# Shaping an antibody interface with Rpo4

The target is DNA-directed RNA polymerase subunit Rpo4 from the TACK group.

Target sequence: MPKKIVECKEATISAVKEFLEKLKESVELSPMQRVTLDYASKLAKLPSEKAEALVSKLVEEFKLSRFTAVQIANILPQTIEELRTLLVVEGRIFLTSELEKMLSIIKEFSE

Starting antibody Fv, each chain numbered sequentially: VH: QVQLVQSGAEVKKPGASVKVSCKASGYTFDFFAIHWVRQAPGQGLEWMGRIKLYSGSTKYAPRLQDRVTMTRDTSTSTVYMELSSLRSEDTAVYYCARSDLDLYIYWGQGTTVTVSS VL: DVVMTQSPLSLPVTLGQPASISCKSSQSFLDSNGLASLNWFQQRPGQSPRRLIYWVKFRISGVPDRFSGSGSGTDFTLKISRVEAEDVGVYYCMQRLQGLYTFGQGTRLEIK

This is the structural model for those sequences.
Amino acid sequence: MPKKIVECKEATISAVKEFLEKLKESVELSPMQRVTLDYASKLAKLPSEKAEALVSKLVEEFKLSRFTAVQIANILPQTIEELRTLLVVEGRIFLTSELEKMLSIIKEFSE
Amino acid sequence: QVQLVQSGAEVKKPGASVKVSCKASGYTFDFFAIHWVRQAPGQGLEWMGRIKLYSGSTKYAPRLQDRVTMTRDTSTSTVYMELSSLRSEDTAVYYCARSDLDLYIYWGQGTTVTVSS
Amino acid sequence: DVVMTQSPLSLPVTLGQPASISCKSSQSFLDSNGLASLNWFQQRPGQSPRRLIYWVKFRISGVPDRFSGSGSGTDFTLKISRVEAEDVGVYYCMQRLQGLYTFGQGTRLEIK
């Protein structure tokens, strides 16, 4: 039977890394999968479960899209300017206090 | 749900060493560090250091760095704090502590270490 | 060495009245955004400490809104707008600088 896509969600770089590491235990990775794993291994900053927890907290607390929350978890912005850049796609104004709280949470999760 | 269970009370003589364990249990998705904090009788809190469970990376308070060692055993979800060259001023309750995803801090029950001649 | 100095060390308060606790750092620890990793902890009698406030002013979920934090640079304040009987205990500030953590000496809050 052909494969079909049931659902598609944004994944953190860490989730991609850990998925491919686990898949590698049971099958030989394709050339594209090997390149992807190498890229994800170099760029992942948090363990997958921790990155996903940060995504969930940002979505719940600030009503961010999953796309934006995943971008934040991948990049871990350390300045307000970096954070504002990632928030542009949300199409709304964030109060200075909201940005400060968001950044403080990001910094707590970066430890 | 999250528990930090520490080893039992210890009585030591000056110059000896003590090793306190802290076993983490319960469901957890975070990889926040385990911190050690002590409280001498009638005194305030003193941060001793922390160990990251994921990497094993340690950071120690400068006042203690020559005498304290923190290690982990990931297979048992246990961290250890060893303090050497004990003095009477090391008499305290020793706590392990860990943050969670809501940024609460969970503390172990404490381990009393008494240093007396 | 960073030193965190609290005042007062003992704070008797009448129920329902405000309380204010000062914490001073011997050196500034603001980051490039003007944010400081300054925490407030409460230790009730016979209990382990708990975090009330992180990053100067953000309450941990479930902490009553009568607790508020403020300050910048080297001077920080914890306020309780209306003291309740359950607020009895010792309050500690704690700062993080370059991966090192330092507690203040503590402020014992008591009901008169």
């Amino acid at each position: 039977m052909p494969k079909k896509i049931v659902e598609c969600k944004e994944a953190t770089i860490s989730a991609v890394k850990e998925f491919l590491e686990k898949l590698k235990e049971s099958v030989e990775l394709s050339p594209m999968q090997r390149v992807t794993l190498d890229y994800a291994s170099k760029l992942a900053k948090l363990p997958s479960e921790k990155a996903e927890a940060l995504v969930s907290k940002l979505v719940e607390e600030f009503k961010l899209s999953r796309f934006t929350a995943v971008q934040i978890a991948n990049i871990l912005p350390q300045t307000i300017e970096e954070l504002r850049t990632l928030l542009v796609v949300e199409g709304r104004i964030f109060l200075t206090s909201e940005l400060e709280k968001m950044l403080s949470i990001i910094k707590e999760f970066s430890e | 749900q999250v528990q930090l269970v520490q080893s039992g009370a210890e009585v030591k003589k000056p110059g000896a060493s003590v090793k306190v364990s802290c076993k983490a249990s319960g469901y957890t998705f975070d990889f926040f560090a385990i911190h050690w904090v002590r409280q001498a009788p009638g005194q305030g809190l003193e941060w001793m250091g922390r160990i990251k469970l994921y990497s094993g990376s340690t950071k120690y308070a400068p006042r203690l760095q020559d005498r304290v060692t923190m290690t982990r055993d990931t297979s048992t979800s246990t961290v250890y704090m060893e303090l050497s060259s004990l003095r009477s001023e090391d008499t305290a309750v020793y706590y392990c502590a860990r943050s969670d995803l809501d940024l609460y801090i969970y503390w172990g029950q404490g381990t009393t270490v008494t240093v007396s001649s | 060495d960073v030193v965190m100095t609290q005042s007062p060390l003992s704070l008797p308060v009448t129920l329902g009245q405000p309380a204010s606790i000062s914490c001073k750092s011997s050196q500034s620890f603001l980051d490039s955004n003007g944010l400081a990793s300054l925490n407030w902890f409460q230790q009730r009698p016979g209990q382990s400490p708990r975090r009330l406030i992180y990053w100067v002013k953000f309450r941990i979920s479930g902490v009553p809104d009568r607790f508020s934090g403020s300050g910048s640079g080297t001077d920080f304040t914890l306020k309780i707008s209306r003291v309740e009987a359950e607020d009895v205990g010792v309050y500690y500030c704690m700062q993080r600088l370059q991966g090192l953590y330092t507690f203040g000496q503590g402020t014992r809050l008591e009901i008169k």

All structures and outcomes here are computed predictions, and none has been measured.

## The heavy loops and the neighbouring light chain

The first design, heavy Y54D/S99R, brings a predicted gain in binding and becomes the reference, the best design so far, on which new ones are built. Heavy Ser99 has no steady partner, whereas arginine forms salt bridges with target Glu108 and Glu111 and hydrogen bonds to the Glu108 backbone. Heavy Asp54 gives up the tyrosine's contact with target Pro47. Charge pairing is the likelier explanation, though neither replacement is tested alone.

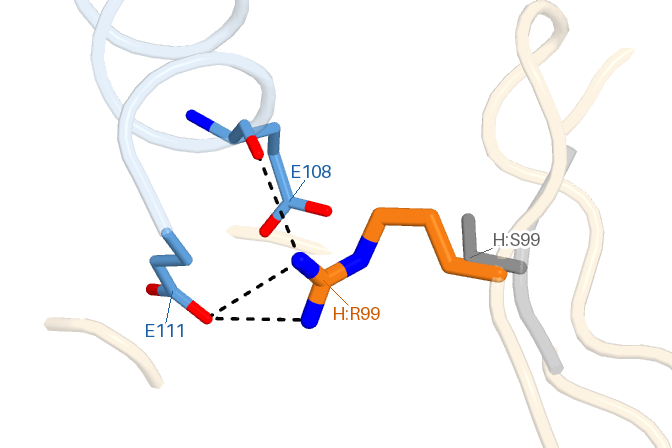
Heavy S99R beside target Glu108 and Glu111, with the old side chain gray, the new one orange and target residues blue. Each close-up shows one of several predicted models, with close polar atoms joined by dashes; some don't hold up in repeat predictions, and the text doesn't count them.

Relative to the reference, heavy F31D/F32H with light W55V greatly weakens the modelled association. Heavy Phe31 lies against target Glu49 and Lys50, but aspartate only grazes Lys50. Heavy His32 trades target Lys50 and Phe109 for Pro47. Light Val55 keeps target Ser104 while losing Lys107 and Glu108. Lost aromatic packing probably accounts for the damage.

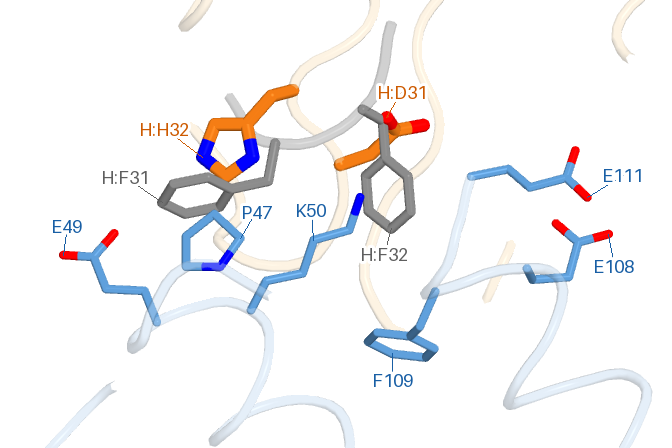
Heavy F31D/F32H near target Pro47, Glu49, Lys50 and Phe109.

## Light CDR1 and its surroundings

Light N33I/W55L amounts to a large predicted setback. In the reference, light Asn33 hydrogen bonds to the target backbone at Gln78 and Ile80, and light Trp55 to target Glu108. Neither aliphatic side chain can make those bonds, but the variant cannot be placed reliably, so its contacts are unknown.

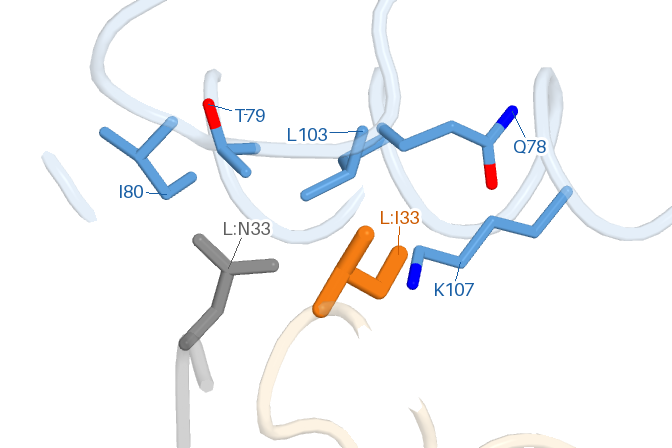
Light N33I, laid onto the reference pose, near target Gln78, Thr79 and Ile80.

In the model, light N33W appears to leave the antibody worse at binding. The indole reaches target Gln78, Ile106 and Lys107, but the asparagine's bonds to the target backbone disappear, as does packing elsewhere against target Glu100, Glu108 and Phe109. In this setting, the bulky ring seems to disturb the fit.

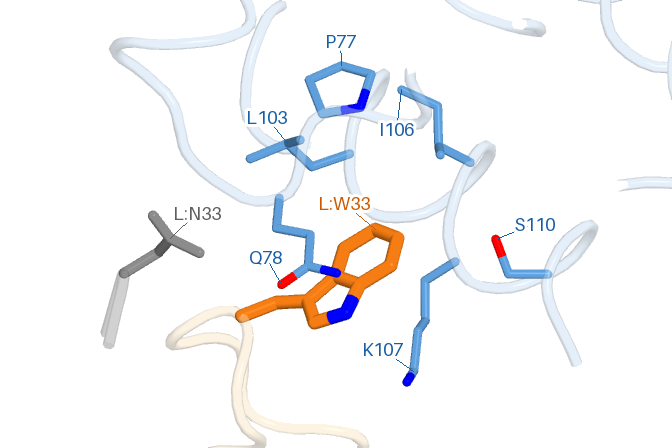
Light N33W near target Gln78, Ile106 and Lys107, with the old binder laid onto the new pose.

The light Y54L/Y101F design is expected to bind less tightly than the reference. Light Leu54 still meets target Glu108, while light Phe101 lacks the hydroxyl that bonds to target Glu111. That bond is the visible loss, although the leucine may contribute too.

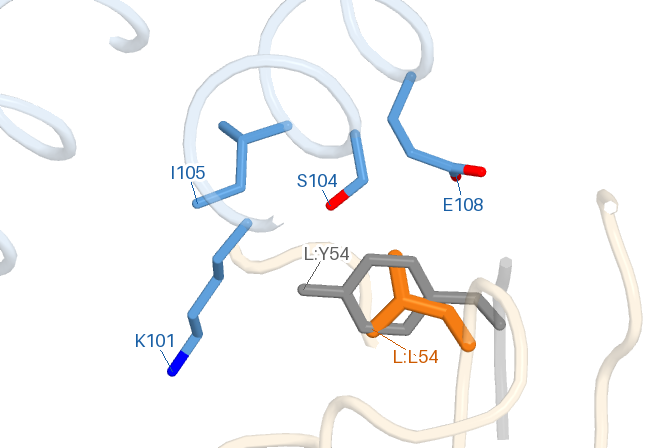
Light Y54L beside target Ser104, Ile105 and Glu108.

Heavy F32L with light N33D is a predicted impairment. Heavy Leu32 loses target Phe109 and only brushes Lys50. Light Asp33 keeps the backbone bond to target Ile80 but loses the one to Gln78, plausibly because a carboxylate cannot donate a hydrogen bond as an amide does.

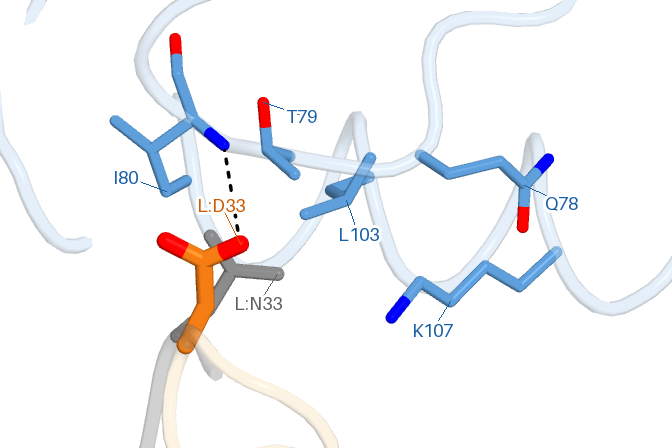
Light N33D beside target Gln78, Thr79 and Ile80.

For light D31Y, the computed consequence is a gain, and this design becomes the reference. Tyrosine gives up a salt bridge with target Lys107 and scarcely reaches it, so the benefit probably comes from the loop resettling. Light Ser32 now bonds to target Lys107 and the Gln78 backbone, while light Asn33 exchanges its backbone partners for target Ser104.

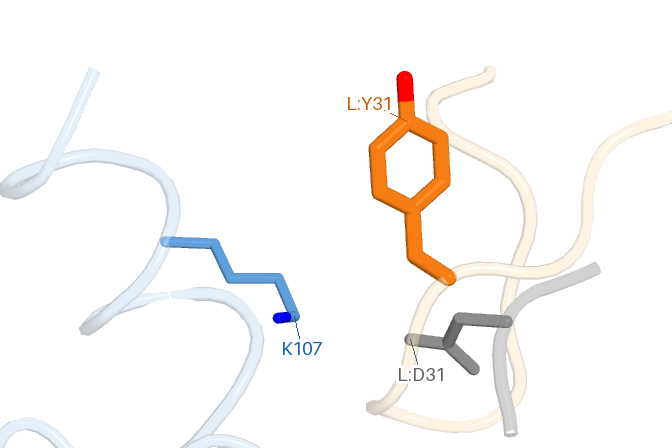
Light D31Y beside target Lys107.

Repeated on this reference, heavy F32L with light N33D sharply weakens the predicted association. Heavy Leu32 holds no lasting contact. Light Asp33 gains a salt bridge with target Lys107 but drops the Ser104 bond, and light Ser32 loses its new hydrogen bonds. The aspartate may draw the lysine away from a more useful arrangement.

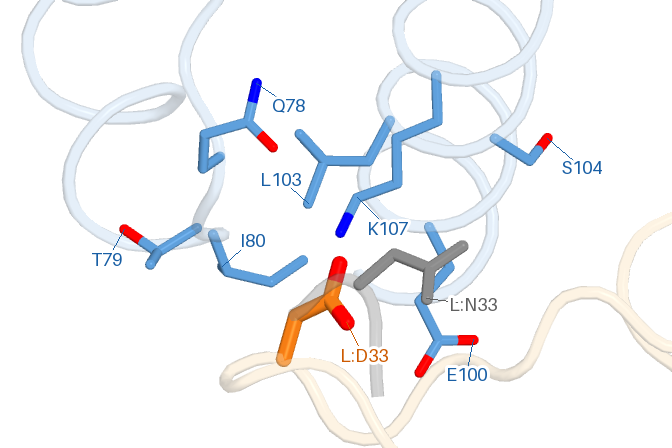
Light N33D among target Ile80, Leu103, Ser104 and Lys107.

## Aromatic contacts across both chains

Heavy F31Y/S57D with light F29Y comes out neutral in the prediction and is not kept. Heavy Tyr31 preserves the phenylalanine's contacts and adds target Pro47, while heavy Phe32 slips off target Phe109. The other replacements stay clear of the target.

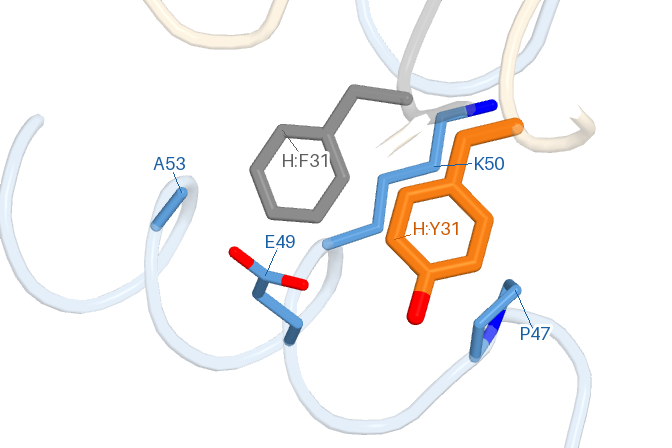
Heavy F31Y near target Pro47, Glu49 and Lys50.

Light W55L/Y101R leaves the modelled antibody far worse at binding. It removes the indole lying across target Ser104, Lys107 and Glu108, along with the tyrosine bonded to target Glu111. No trustworthy arrangement emerges to show what the new side chains do.

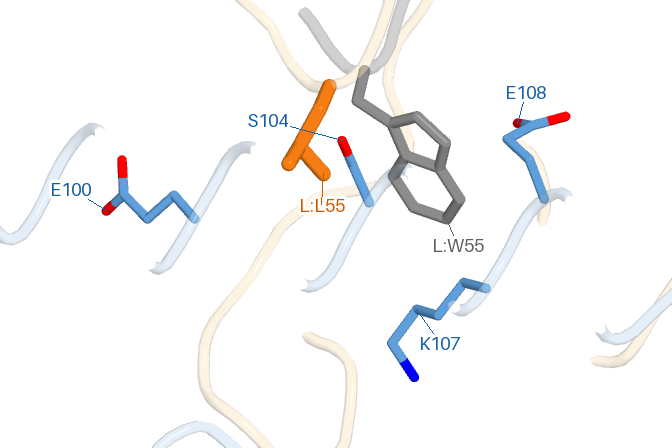
Light W55L near target Ser104, Lys107 and Glu108.

Heavy F32L with light Y101R is expected to bind about as tightly as the reference, which stays. Light Arg101 forms a salt bridge with target Glu111, but heavy Arg99 loses its bridge to target Glu108, and heavy Leu32 only skims target Lys50. Gains and losses may cancel. Since light Arg101 is tolerated here, light W55L is the main suspect in the preceding design.

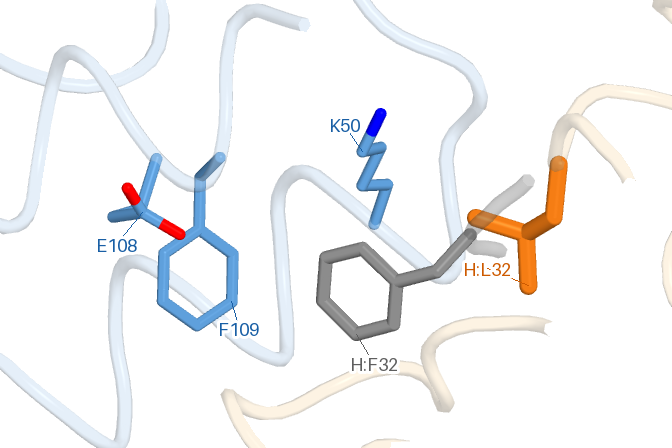
Heavy F32L near target Lys50 and Phe109.

## Light CDR1 and CDR2 around target Ser104

Light S32T/L35K/F58E is a severe predicted impairment. Light Leu35 and Phe58 both rest against target Glu100, and neither replacement does, although light Lys35 bonds to target Ser104. Light Thr32 loses the bond to the target Gln78 backbone. Exchanging nonpolar surface for charges, including an acid near target Glu100, is probably costly.

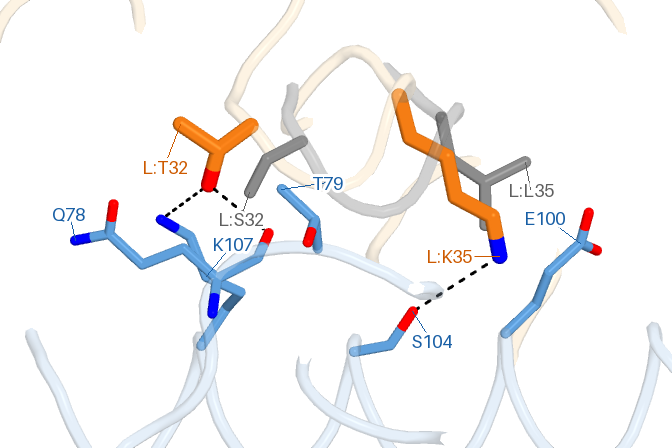
Light S32T/L35K near target Gln78, Glu100, Ser104 and Lys107.

Heavy F29K with light N33W/S37D yields a computed gain and becomes the reference. Light Trp33 keeps the asparagine's contacts with target Leu103, Ser104 and Lys107, hydrogen bond included, and spreads over Gln78, Ile80 and Glu100. Heavy Lys29 has no steady partner, and light Asp37 sits near the like charge of target Glu108, so the indole is the likeliest contributor. Light N33W alone is unfavorable in the earlier design, which suggests that it needs light Tyr31 or the accompanying replacements to fit.

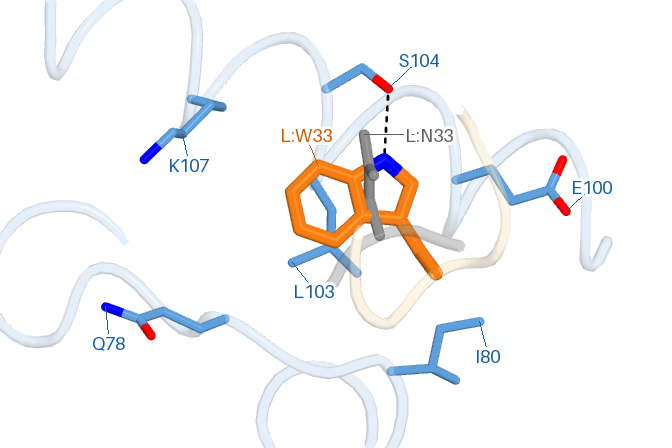
Light N33W among target Gln78, Ile80, Leu103, Ser104 and Lys107.

Against this reference, light W55L greatly weakens the modelled association. Leucine retains target Ser104 but loses the packing on Lys107 and Glu108 and the hydrogen bond to Glu108. Light Trp33 also disengages from target Ser104. With the replacement isolated, we can infer that this broad, hydrogen-bonding ring both grips the helix and supports its neighbour.

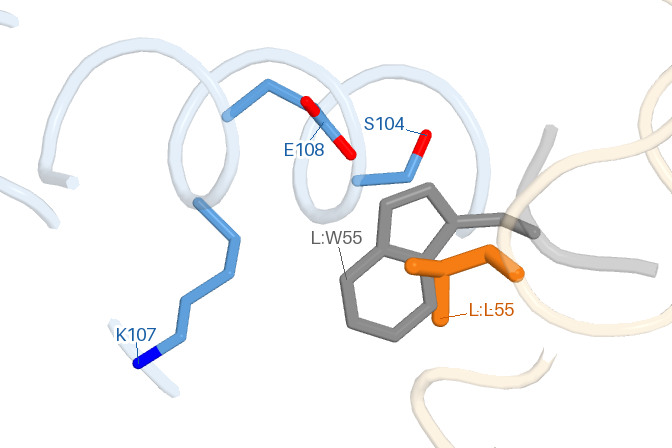
Light W55L beside target Ser104, Lys107 and Glu108.

## The CDR1 and CDR3 loops of both chains

Heavy K29Y is a neutral change by prediction, and lysine stays. Neither side chain engages the target steadily, which argues against a special role for the lysine.

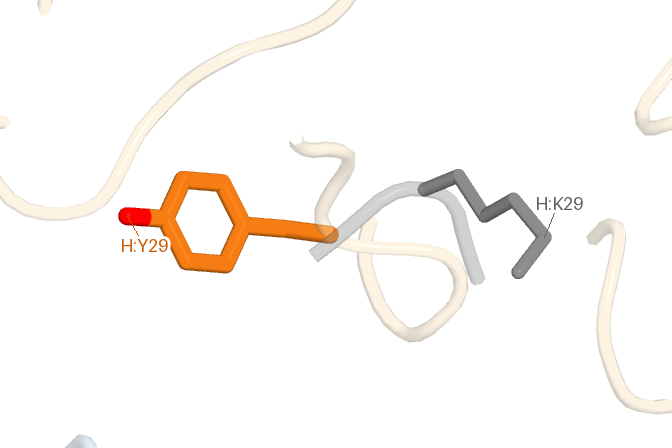
Heavy K29Y, with no target residue close enough to draw.

In the model, light W33D/R96S/L97I appears to make a poorer binder. Light Asp33 covers only Ile80 and Leu103 of the indole's target patch, and light Ser96 loses the arginine's salt bridge with target Glu111. Light position 97 stays out of contact. Either loss could explain the result.

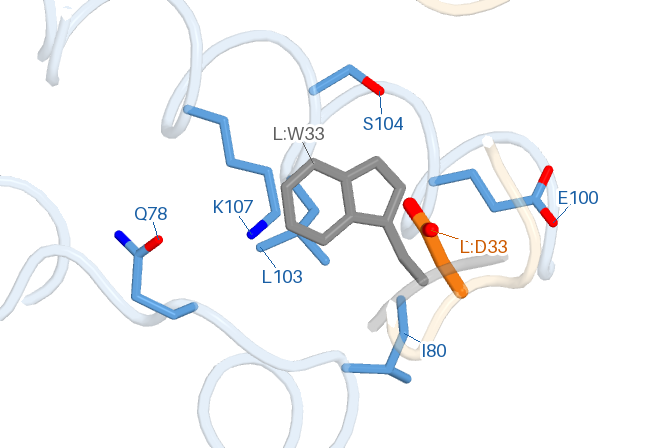
Light W33D near target Ile80, Leu103 and Ser104.

Heavy K29F with light W33D is also expected to bind less tightly than the reference. Heavy Phe29 just grazes target Glu49, light Asp33 retains only target Ile80, and light Ser32 lets go of target Gln78 and Thr79. Light Arg96 is intact here, strengthening the case that the missing indole matters.

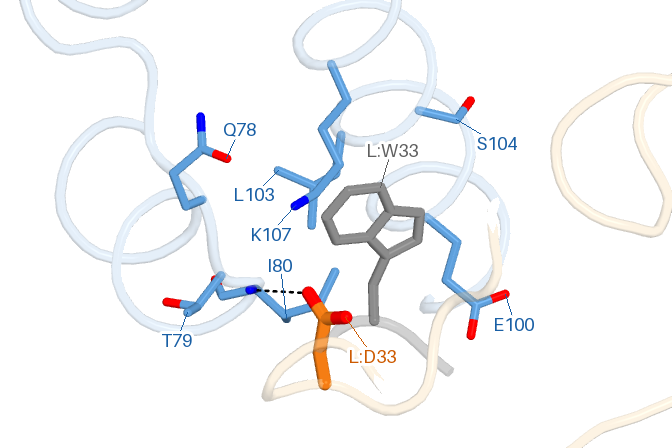
Light W33D near target Gln78, Thr79 and Ile80.

Heavy L101I/L103W with light F58Y is a large predicted impairment. Heavy Ile101 trades target Ala53 for Lys57, and heavy Trp103 trades target Phe109 for Ser104. Light Tyr58 gains a bond to target Glu100, but both it and light Trp33 leave target Ser104. The new tryptophan may crowd them out, and fresh salt bridges elsewhere do not compensate.

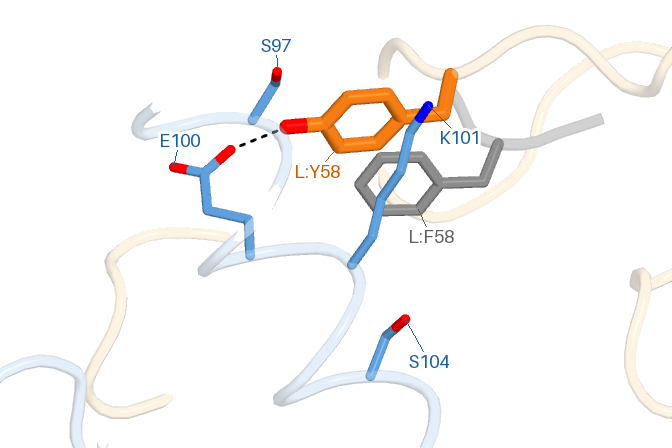
Light F58Y near target Ser97, Glu100, Lys101 and Ser104.

## The whole interface

The best design carries heavy F29K/Y54D/S99R and light D31Y/N33W/S37D. Its interface is modelled with confidence, and it is predicted to bind far better than the start.

Final sequence: VH: QVQLVQSGAEVKKPGASVKVSCKASGYTKDFFAIHWVRQAPGQGLEWMGRIKLDSGSTKYAPRLQDRVTMTRDTSTSTVYMELSSLRSEDTAVYYCARRDLDLYIYWGQGTTVTVSS VL: DVVMTQSPLSLPVTLGQPASISCKSSQSFLYSWGLADLNWFQQRPGQSPRRLIYWVKFRISGVPDRFSGSGSGTDFTLKISRVEAEDVGVYYCMQRLQGLYTFGQGTRLEIK

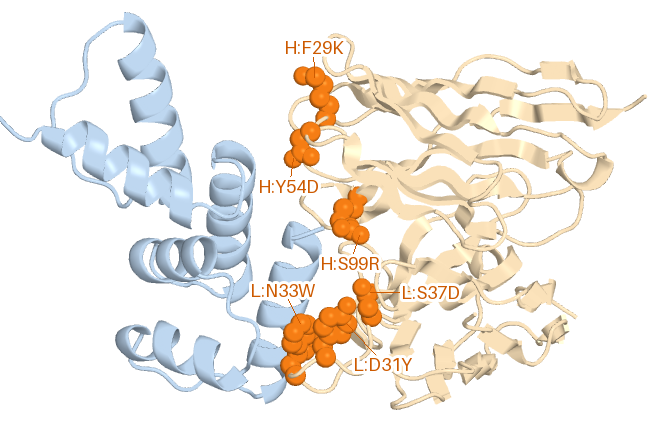
The final complex, with the target pale blue, the binder pale orange and side chains that differ from the start as orange spheres.

The predictions favor aromatic cover along the target helix from Glu100 to Phe109. Light Trp55 has the clearest support, with light Phe58 alongside. Light CDR1 does best with tyrosine at 31 and, in the final loop's setting, tryptophan at 33. Heavy Phe31, Phe32, Leu101 and Leu103 supply nonpolar packing around target Lys50, Ala53 and Phe109, though none is tested alone. Target Glu108 and Glu111 appear to suit arginines, here heavy Arg99 and light Arg51 and Arg96.

The predictions disfavor smaller aliphatic residues at light 55. On evidence from combined replacements, they also disfavor aspartate at light 33, charges in place of packing side chains, and extra bulk at heavy 103. A new salt bridge seems a poor trade when it costs the surrounding packing and hydrogen bonds.